Scientist: The target is UPF0284 protein YN1551_0030 from Saccharolobus islandicus: MIKEYYGAETFILNKDFAYILVIGTTDVSLIPGLTIAGATPELTHFTPAADAEYVLLGKCKSINTIPVSPTGIPTPALLTRASLSFINPLKIVVNAGSRILPKIPYIDLQGEPGKDIRKQALSMEKVNNIMENSIKLGEELSNEYELIMIGESIPAGTTTAMATLLALGYDAMDKVSSASPDNPKELKRKVVEEALRNLPTDSLQRLAKVSDPVLLGVAGTSLGFKGKILLAGGTQMTAAAAIINEFDKNKLKDITIGTTKWIVEDKFADMLSLAKQVGVKVLASMLDLSISAYEGIRAYEKGYVKEGVGAGGSAIMALVRGVSNNTLVRKIDELYSELVGSNNLHI

The starting nanobody is: QVQLVETGGGLVQPGGSLRLSCTASGFTFSDYAMNWVRQAPGKGLEWLSGISYSGGSTSYADSVKGRFTISRDNAKNTLYLQMNSLQPDDTAVYFCARESGYWRDTYFDYWGQGTQVTVSS

Predicted complex (target, then binder):
């Protein structure tokens, strides 16, 4: 049920760990064709807060609806919550720079929401704040844990990830994933090509121009942490690993990306090429959702969503502890039923 | 090449009905959730209804619930919107849209040209 790439091993994952969810927003999500059309600009601003609230509480407080698409496709936070329910790790929410703050406790990195990468994503002051505070967090976690799992929630984060990888010199054009089955490569390419004009020479200044607060928060927490790290996400985590490698070339030996089969098998992206270039190990959850009772859950098997909020990494953590595919899917279906039934919404 | 073409708009009296169609080509229609969205003159976009890729799940905005019915025929690559009890404030351009992603990244990556619906005495 777990596939290993580039020397990744599962035996290191059977330890107590903290789950770190880094949230933020970028104005890239508001670019036409990359963003939620008309009826959902509000959801773009609220998505990270709602995901964090759902993982911790099983309900959202920052929105008056449920985190499910108009046609019943749920947030990957539902998958994460289901998987983590068998483990119950400490869960820490980290605000790297979100427009809307979650109504639960969180650690603030004193960053800012990312602006449009075609202009300037972050000020150097805010980049320094994110990096310094996230490194400190990672150092503090080292006192309590030998293992952490780090997830992300940031709409349009694959576009900023592609820009980041290219700005650091990796062959990343058209290799990042999308929540869409088709992946809107042409628009992503145009946005990223414009963002990459006139890059400064300094690596940190490049990141300030074209990255996002979440990539920096994930990278900084990893740089500070002294143990093993599971970066729980998709192609965005190859960008985080690239940032980590830029500032500490020995760090990647302690880092593994934990993702889903839908990311590694995506024919419209190339996760494994990105991971190989960066030099980071990969584990993929082979969780089979086709046996779910709900069409909205089964949509993941058609390439919708693919990853987010640590869904793949959390599934891997449950699987290594002996939780079966059938047990995970039953829990996912239970949570889905409770979510859609409790709100009496238009599903 | 993805194409969505709406038909069936027109002029109708208050209380009347129209049936909109959206014919899809250039992609595997049965793999995609589909939506109807409208834009009234001088207003922003308003989401109306969505239907899952199989047609097994539907959803509606409160403003149209009970009056509008979304359906699809995957064998004909066609999306439908049956609109009943039309009122003057239903006057708008109606678009069909292909859904991409989930609620966090839900967006409509391809749109039709739209069809005008005018409800007037």
């Amino acid at each position: 049920m777990i596939k290993e790439y580039y020397g990744a091993e599962t035996f290191i994952l059977n330890k107590d760990f903290a789950y770190i969810l880094v949230i933020g927003t970028t104005d890239v999500s508001l670019i036409p064709g990359l963003t939620i059309a008309g009826a959902t600009p509000e959801l773009t601003h609220f998505t990270p807060a709602a995901d964090a609230e759902y993982v911790l509480l099983g309900k959202c407080k920052s929105i008056n609806t449920i985190p499910v698409s108009p046609t019943g496709i749920p947030t990957p936070a539902l998958l994460t919550r289901a998987s983590l329910s068998f483990i119950n790790p400490l869960k820490i929410v980290v605000n790297a720079g979100s427009r809307i703050l979650p109504k639960i406790p969180y650690i603030d990195l004193q960053g800012e929401p990312g602006k449009d990468i075609r202009k300037q994503a972050l000020s150097m002051e805010k980049v320094n704040n994110i990096m310094e505070n996230s490194i400190k967090l990672g150092e503090e976690l080292s006192n309590e844990y030998e293992l952490i799992m780090i997830g992300e929630s940031i709409p349009a984060g694959t576009t900023t990830a592609m820009a980041t990888l290219l700005a650091l010199g990796y062959d990343a054009m058209d290799k990042v994933s999308s929540a869409s089955p088709d992946n809107p490569k042409e628009l992503k390419r145009k946005v990223v090509e414009e963002a990459l004009r006139n890059l400064p020479t300094d690596s940190l200044q490049r990141l300030a121009k074209v990255s996002d607060p979440v990539l920096l928060g994930v990278a900084g927490t990893s740089l500070g942490f002294k143990g093993k790290i599971l970066l729980a996400g998709g192609t965005q985590m190859t960008a985080a690993a690239a940032i980590i490698n830029e500032f500490d070339k020995n760090k990647l030996k302690d880092i593994t990306i934990g993702t889903t089969k839908w990311i590694v098998e995506d024919k419209f992206a190339d996760m494994l090429s990105l991971a190989k270039q960066v030099g980071v190990k990969v584990l993929a959850s082979m969780l089979d959702l086709s046996i779910s009772a709900y069409e909205g859950i089964r949509a993941y098997e058609k390439g919708y969503v693919k990853e987010g909020v640590g869904a793949g990494g959390s599934a891997i953590m449950a699987l290594v502890r002996g939780v079966s595919n059938n047990t995970l899917v039953r829990k996912i279906d239970e949570l889905y039923s409770e979510l859609v039934g409790s709100n009496n919404l238009h599903i | 090449q993805v194409q969505l073409v709406e038909t069936g708009g027109g002029l109708v009296q208050p209380g009347g009905s129209l049936r909109l169609s959206c014919t899809a080509s250039g992609f595997t229609f049965s793999d995609y959730a589909m939506n109807w969205v409208r834009q009234a003159p001088g207003k922003g976009l308003e989401w109306l209804s969505g239907i899952s890729y199989s047609g097994g799940s539907t959803s509606y905005a409160d403003s149209v619930k009970g009056r509008f019915t979304i359906s699809r025929d995957n064998a004909k690559n066609t999306l439908y919107l049956q609109m009943n009890s039309l009122q003057p404030d239903d006057t708008a351009v109606y678009f069909c849209a292909r859904e991409s992603g989930y609620w966090r990244d839900t967006y409509f990556d391809y749109w039709g040209q739209g069809t005008q619906v005018t409800v007037s005495s």

Where does it sit?

Colleague: All structures and binding effects here are computed, not measured. Numbering is sequential along each chain. CDR1 meets target Asp182 and Lys302, CDR2 hydrogen-bonds to target Glu295, and CDR3 lays Tyr102 and Trp103 across a largely nonpolar patch including target Pro67, Val68 and Val305. The best design so far serves as the template.

Scientist: What does Gly101Pro+Arg104Ser do in CDR3?

Colleague: It probably ranks worse. Gly101 and Arg104 only graze the target, and the mutant cannot be placed reliably, so contacts offer no explanation.

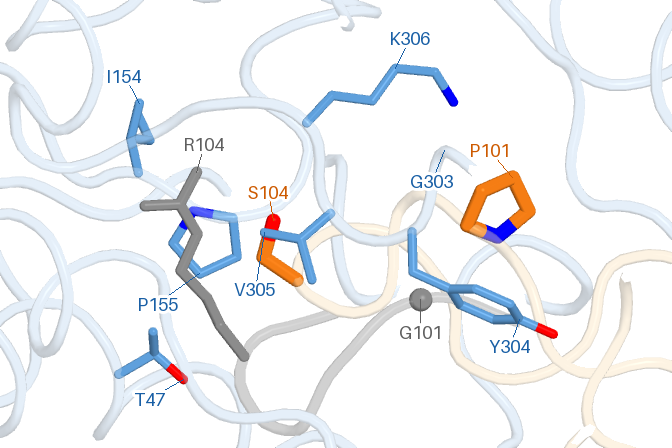
Gly101Pro+Arg104Ser, old side chains gray and new orange, with target Thr47 and Tyr304 in blue. In every panel, a dashed line is a polar contact in that particular model; the text follows the consensus of the predictions, so the two can differ.

Scientist: And Ser100Ala+Arg104Gly+Tyr107Arg, in the same loop?

Colleague: Predicted binding is slightly improved, making this the template. Ala100 touches target Ser180 without serine's hydrogen bond, while Gly104 and Arg107 have no stable partners. The contacts don't explain the gain.

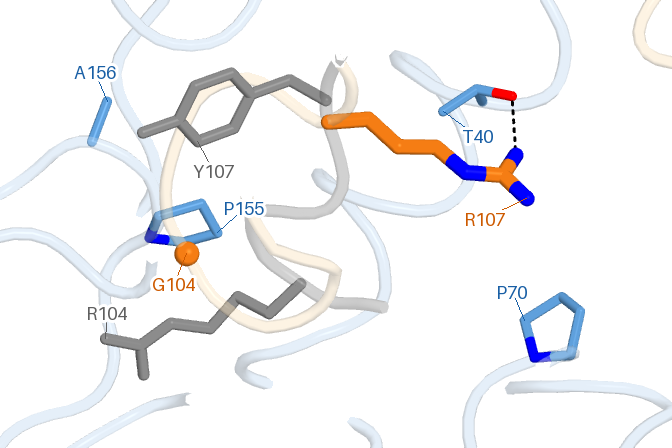
Arg104Gly+Tyr107Arg with target Pro70 and Pro155, the old binder overlaid on the new pose.

Scientist: What about Trp103Arg?

Colleague: The modelled interaction gets weaker. Tryptophan covers target Thr47, Pro67 and Val68; arginine instead forms a salt bridge with target Glu152, and the binder shifts. The charge pair apparently cannot replace the ring's broad contact.

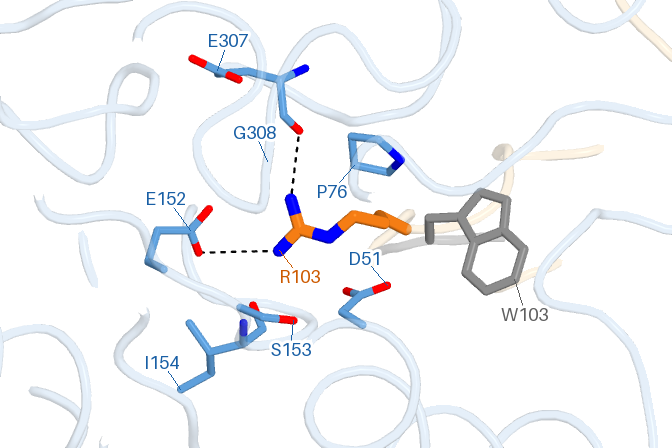
Trp103Arg with target Pro76, Glu152 and Glu307.

Scientist: Further along CDR3, Thr106Gly?

Colleague: Predicted affinity falls. Neither residue makes much contact, but the binder moves and its Phe108 leaves target Ile36. Glycine may alter how this template's loop sits.

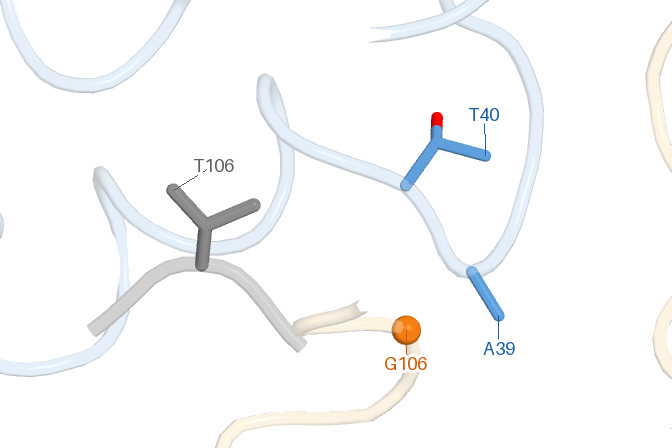
Thr106Gly with target Ala39 and Thr40, the old binder overlaid on the new pose.

Scientist: How does Ser52Thr+Ser59Tyr+Tyr102Trp fare?

Colleague: It ranks better and becomes the template. In CDR2, Thr52 keeps the hydrogen bond to target Glu295, while Tyr59 trades one to target Pro70 for contact with Thr71 and Leu345. Tyr102 has no stable contact in the outgoing template, whereas Trp102 reaches target Thr47, Pro76 and Val305. Added packing plausibly helps, though no single replacement can take credit.

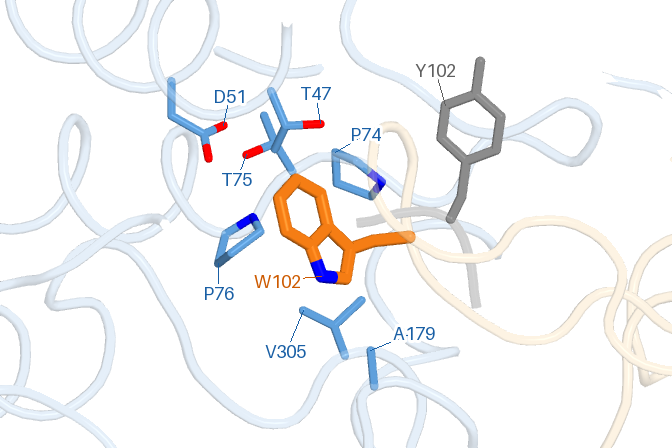
Tyr102Trp with target Thr47, Pro76 and Val305.

Scientist: What happens with Arg107Leu?

Colleague: Predicted binding is essentially unchanged, so Arg107 stays. Both side chains lie against target Ile36 and Pro70, suggesting that this contact needs no charge.

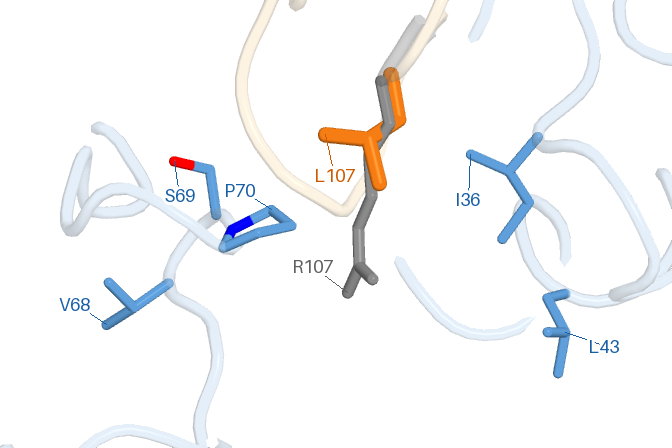
Arg107Leu with target Ile36 and Pro70.

Scientist: And Trp103Arg on this template?

Colleague: Predicted binding is reduced. Arginine abandons target Ile63, Pro67 and Val68 to pair with Glu152. The binder shifts, and its Ser54 loses a backbone hydrogen bond to target Glu295, so the cost may spread beyond CDR3.

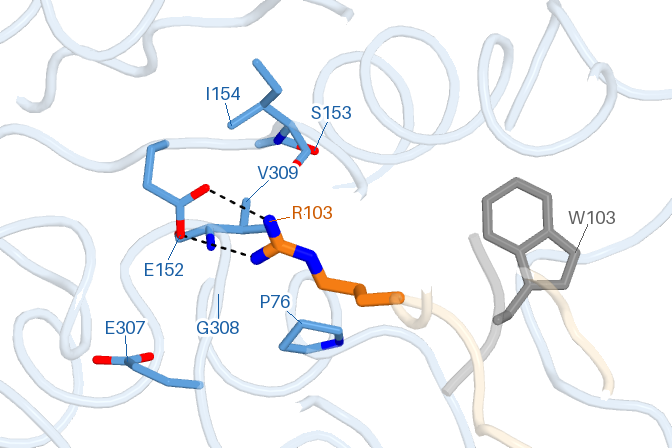
Trp103Arg with target Pro76 and Glu152, the old binder overlaid on the new pose.

Scientist: What about Ala100Gly+Trp103Arg?

Colleague: That mutant probably ranks worse. Arg103 forms salt bridges with target Asp51 and Glu152, but tryptophan's nonpolar contacts disappear, as does backbone hydrogen bonding between position 100 and target Ser180. Either loss could matter.

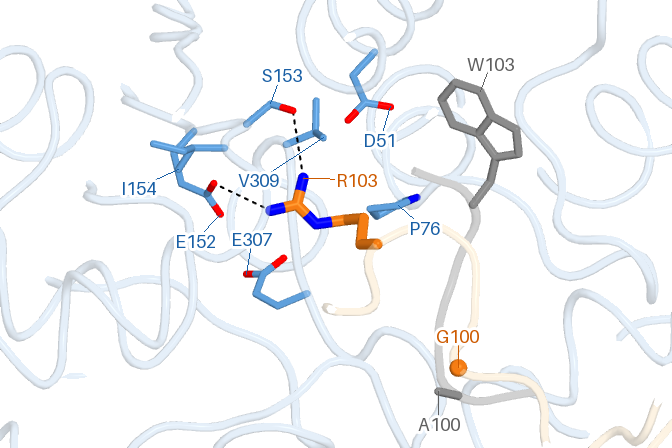
Ala100Gly+Trp103Arg with target Asp51 and Glu152, the old binder overlaid on the new pose.

Scientist: And Trp102Val?

Colleague: Predicted affinity holds about level, and the template keeps Trp102. Valine gives up target Thr47 and Pro76, retains Val305 and finds Ile73 and Pro74. A smaller hydrophobic side chain seems adequate here.

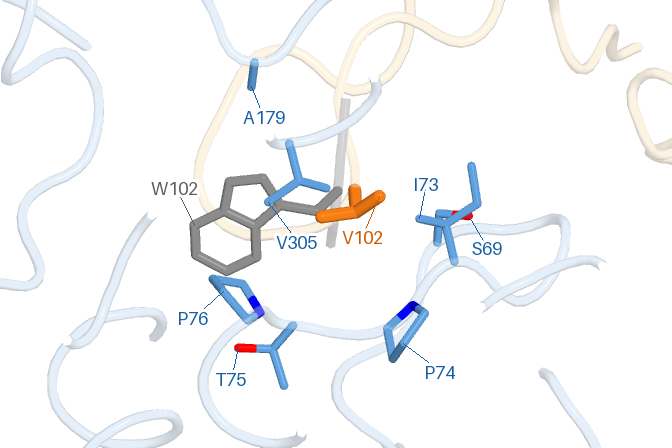
Trp102Val with target Ile73, Pro74 and Val305.

Scientist: What comes of Phe27Tyr+Ala100Gly+Thr106Gly?

Colleague: The modelled interaction gets slightly stronger, and all three carry forward. Tyr27 in CDR1 newly brushes target Asp182, Gly100 keeps a backbone hydrogen bond to target Ser180, and Gly106 loses threonine's bond to target Leu34. Binder Phe108 regains target Ile36, which may compensate. Thr106Gly alone ranks worse on an earlier template, so context may matter.

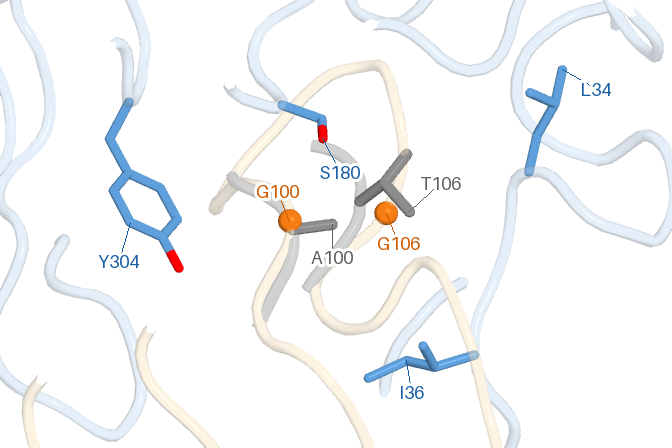
Ala100Gly+Thr106Gly with target Leu34, Ile36 and Ser180.

Scientist: What does Gly101Tyr do?

Colleague: Predicted affinity falls sharply. Glycine only skims target Ala179; tyrosine rests against Ala179 and Val305. However, binder Arg107 and Phe108 lose target Pro70 and Ile36, respectively, suggesting that this loop accommodates the ring at a cost elsewhere.

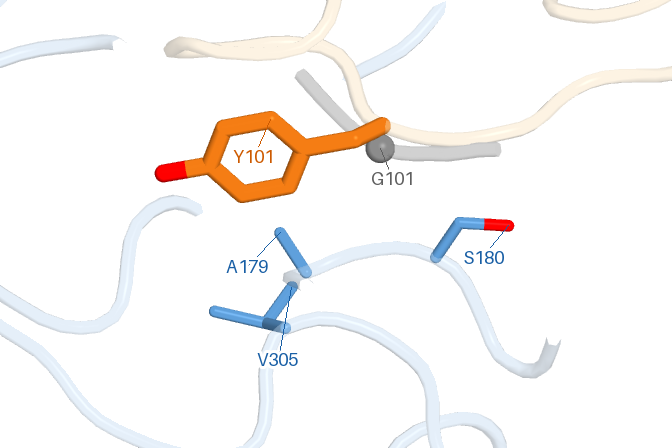
Gly101Tyr with target Ala179, Ser180 and Val305.

Scientist: And Gly101Tyr+Asp105Thr?

Colleague: It ranks far worse. The template's Asp105 hydrogen-bonds to the backbone of target Ala179, but the mutant's placement is too uncertain to say what replaces that.

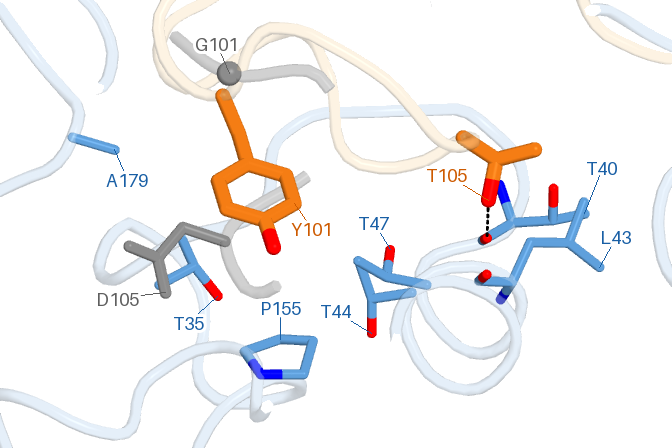
Gly101Tyr+Asp105Thr with target Thr47 and Ala179, the old binder overlaid on the new pose.

Scientist: How about Gly101Tyr+Trp103Arg?

Colleague: The modelled interaction gets weaker. Tyr101 hydrogen-bonds to target Lys306, and Arg103 leaves target Thr47 and Thr75 to pair with Asp51. The binder shifts, and its Tyr32 loses its hold on target Pro181 and Asp182, perhaps outweighing those gains.

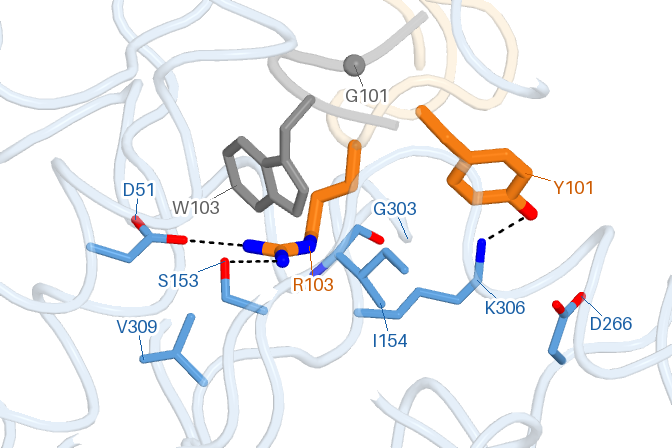
Gly101Tyr+Trp103Arg with target Asp51, Ser153 and Lys306.

Scientist: In CDR2, Gly56Lys+Tyr59Thr?

Colleague: Predicted binding is reduced. Lys56, like glycine, only grazes target Glu295, forming no salt bridge. Thr59 hydrogen-bonds to the backbone of target Pro70 but lacks tyrosine's contact with Thr71. Losing the ring may matter, though the replacements aren't separated.

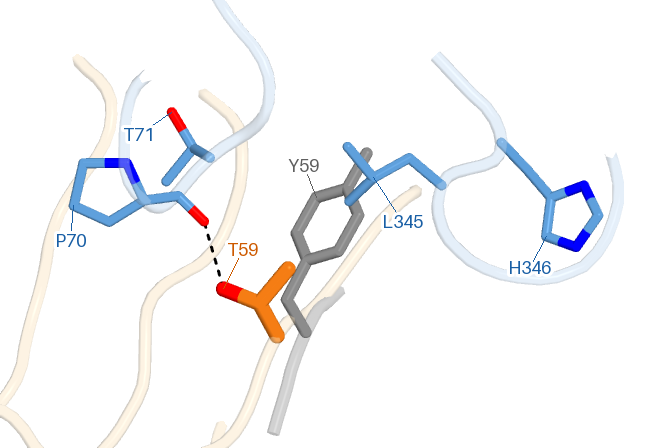
Tyr59Thr with target Pro70, Thr71 and Leu345.

Scientist: What about Gly101Tyr+Gly104Asp+Asp105Thr?

Colleague: Predicted affinity rises, and this becomes the template. Tyr101 now hydrogen-bonds to the target backbone at Pro74 and Thr75. Asp104 exchanges glycine's backbone bond with target Ala156 for a salt bridge to Lys188 and hydrogen bonds to Ser178 and Ala179. Thr105 lies against target Ser180 and Pro184.

Only Gly104Asp separates this mutant from Gly101Tyr+Asp105Thr, so it makes the difference in this combination. It takes over Asp105's bond to target Ala179 and may anchor the loop so that the tyrosine fits.

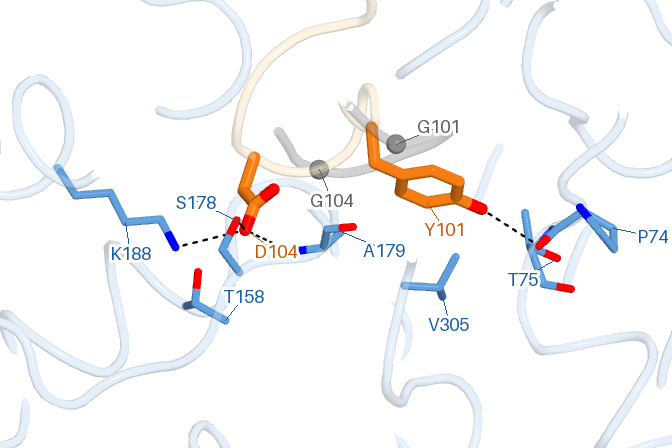
Gly101Tyr+Gly104Asp with target Pro74, Thr75, Ser178, Ala179 and Lys188.

Scientist: And Tyr53Glu+Trp103Leu?

Colleague: Predicted binding is greatly reduced. In the template, CDR2's Tyr53 lies along target Glu295, Arg298 and Lys302, while Trp103 meets target Thr47 and Pro155. Removing both rings could be costly, but the mutant has no dependable pose to show why.

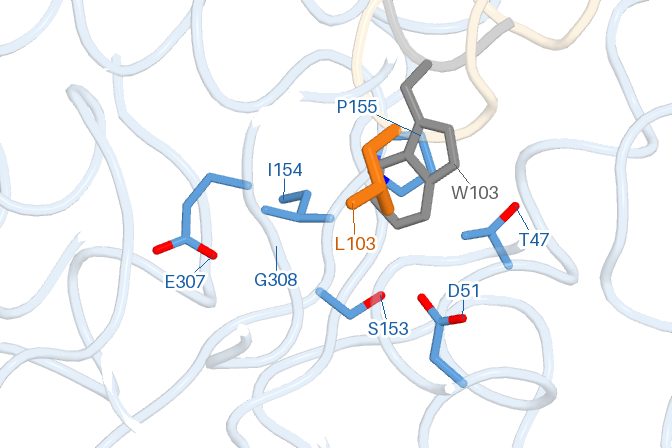
Trp103Leu with target Thr47, Asp51 and Pro155.

Scientist: What does Gly100Glu do?

Colleague: The modelled interaction gets much weaker. Glycine lightly touches target Tyr304; glutamate presses against target Ser180, and binder Glu99 loses its backbone bond to Tyr304. Since serine, alanine and glycine are all accommodated, size or charge is the likely problem.

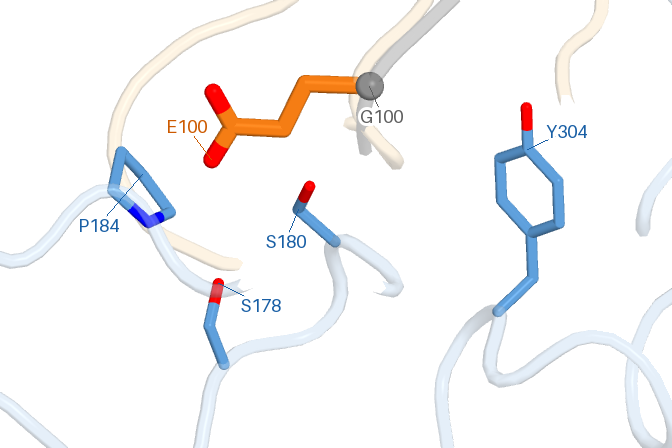
Gly100Glu with target Ser180 and Tyr304.

Scientist: Which design is best overall?

Colleague: The one carrying Phe27Tyr+Ser52Thr+Ser59Tyr+Ser100Gly+Gly101Tyr+Tyr102Trp+Arg104Asp+Asp105Thr+Thr106Gly+Tyr107Arg. It ranks far better than the start, with moderate confidence in its predicted interface. Its sequence is: QVQLVETGGGLVQPGGSLRLSCTASGYTFSDYAMNWVRQAPGKGLEWLSGITYSGGSTYYADSVKGRFTISRDNAKNTLYLQMNSLQPDDTAVYFCAREGYWWDTGRFDYWGQGTQVTVSS

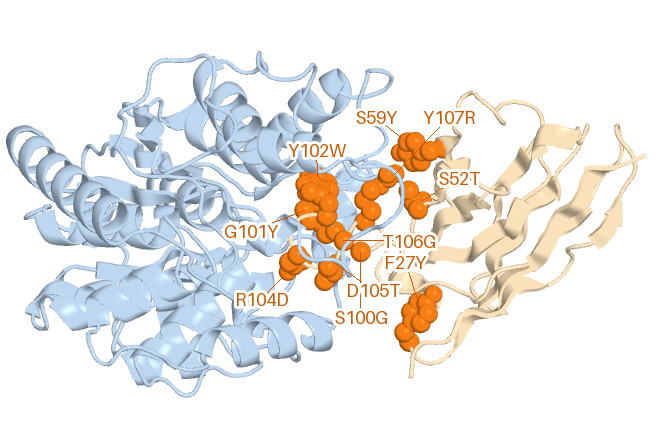
The final complex, target pale blue and binder pale orange, with side chains that differ from the start as orange spheres.

Scientist: So what does this target want from a binder?

Colleague: The predictions favor aromatic packing supported by well-placed polar contacts. In CDR3, that means Trp103, a hydrophobic residue at 102, a small one at 100, and Asp104 facing target Ser178 and Lys188, together with Tyr101 and Thr105. In CDR2, the favored design has tyrosines at 53 and 59, with hydroxyls at 52 and 54 facing target Glu295. Binder Asp31 pairs with target Lys302, and binder Tyr32 and Arg98 hold target Asp182, though no mutant tests those positions.

The predictions disfavor arginine at 103 despite its salt bridges, glutamate at 100, and tyrosine at 101 without aspartate at 104.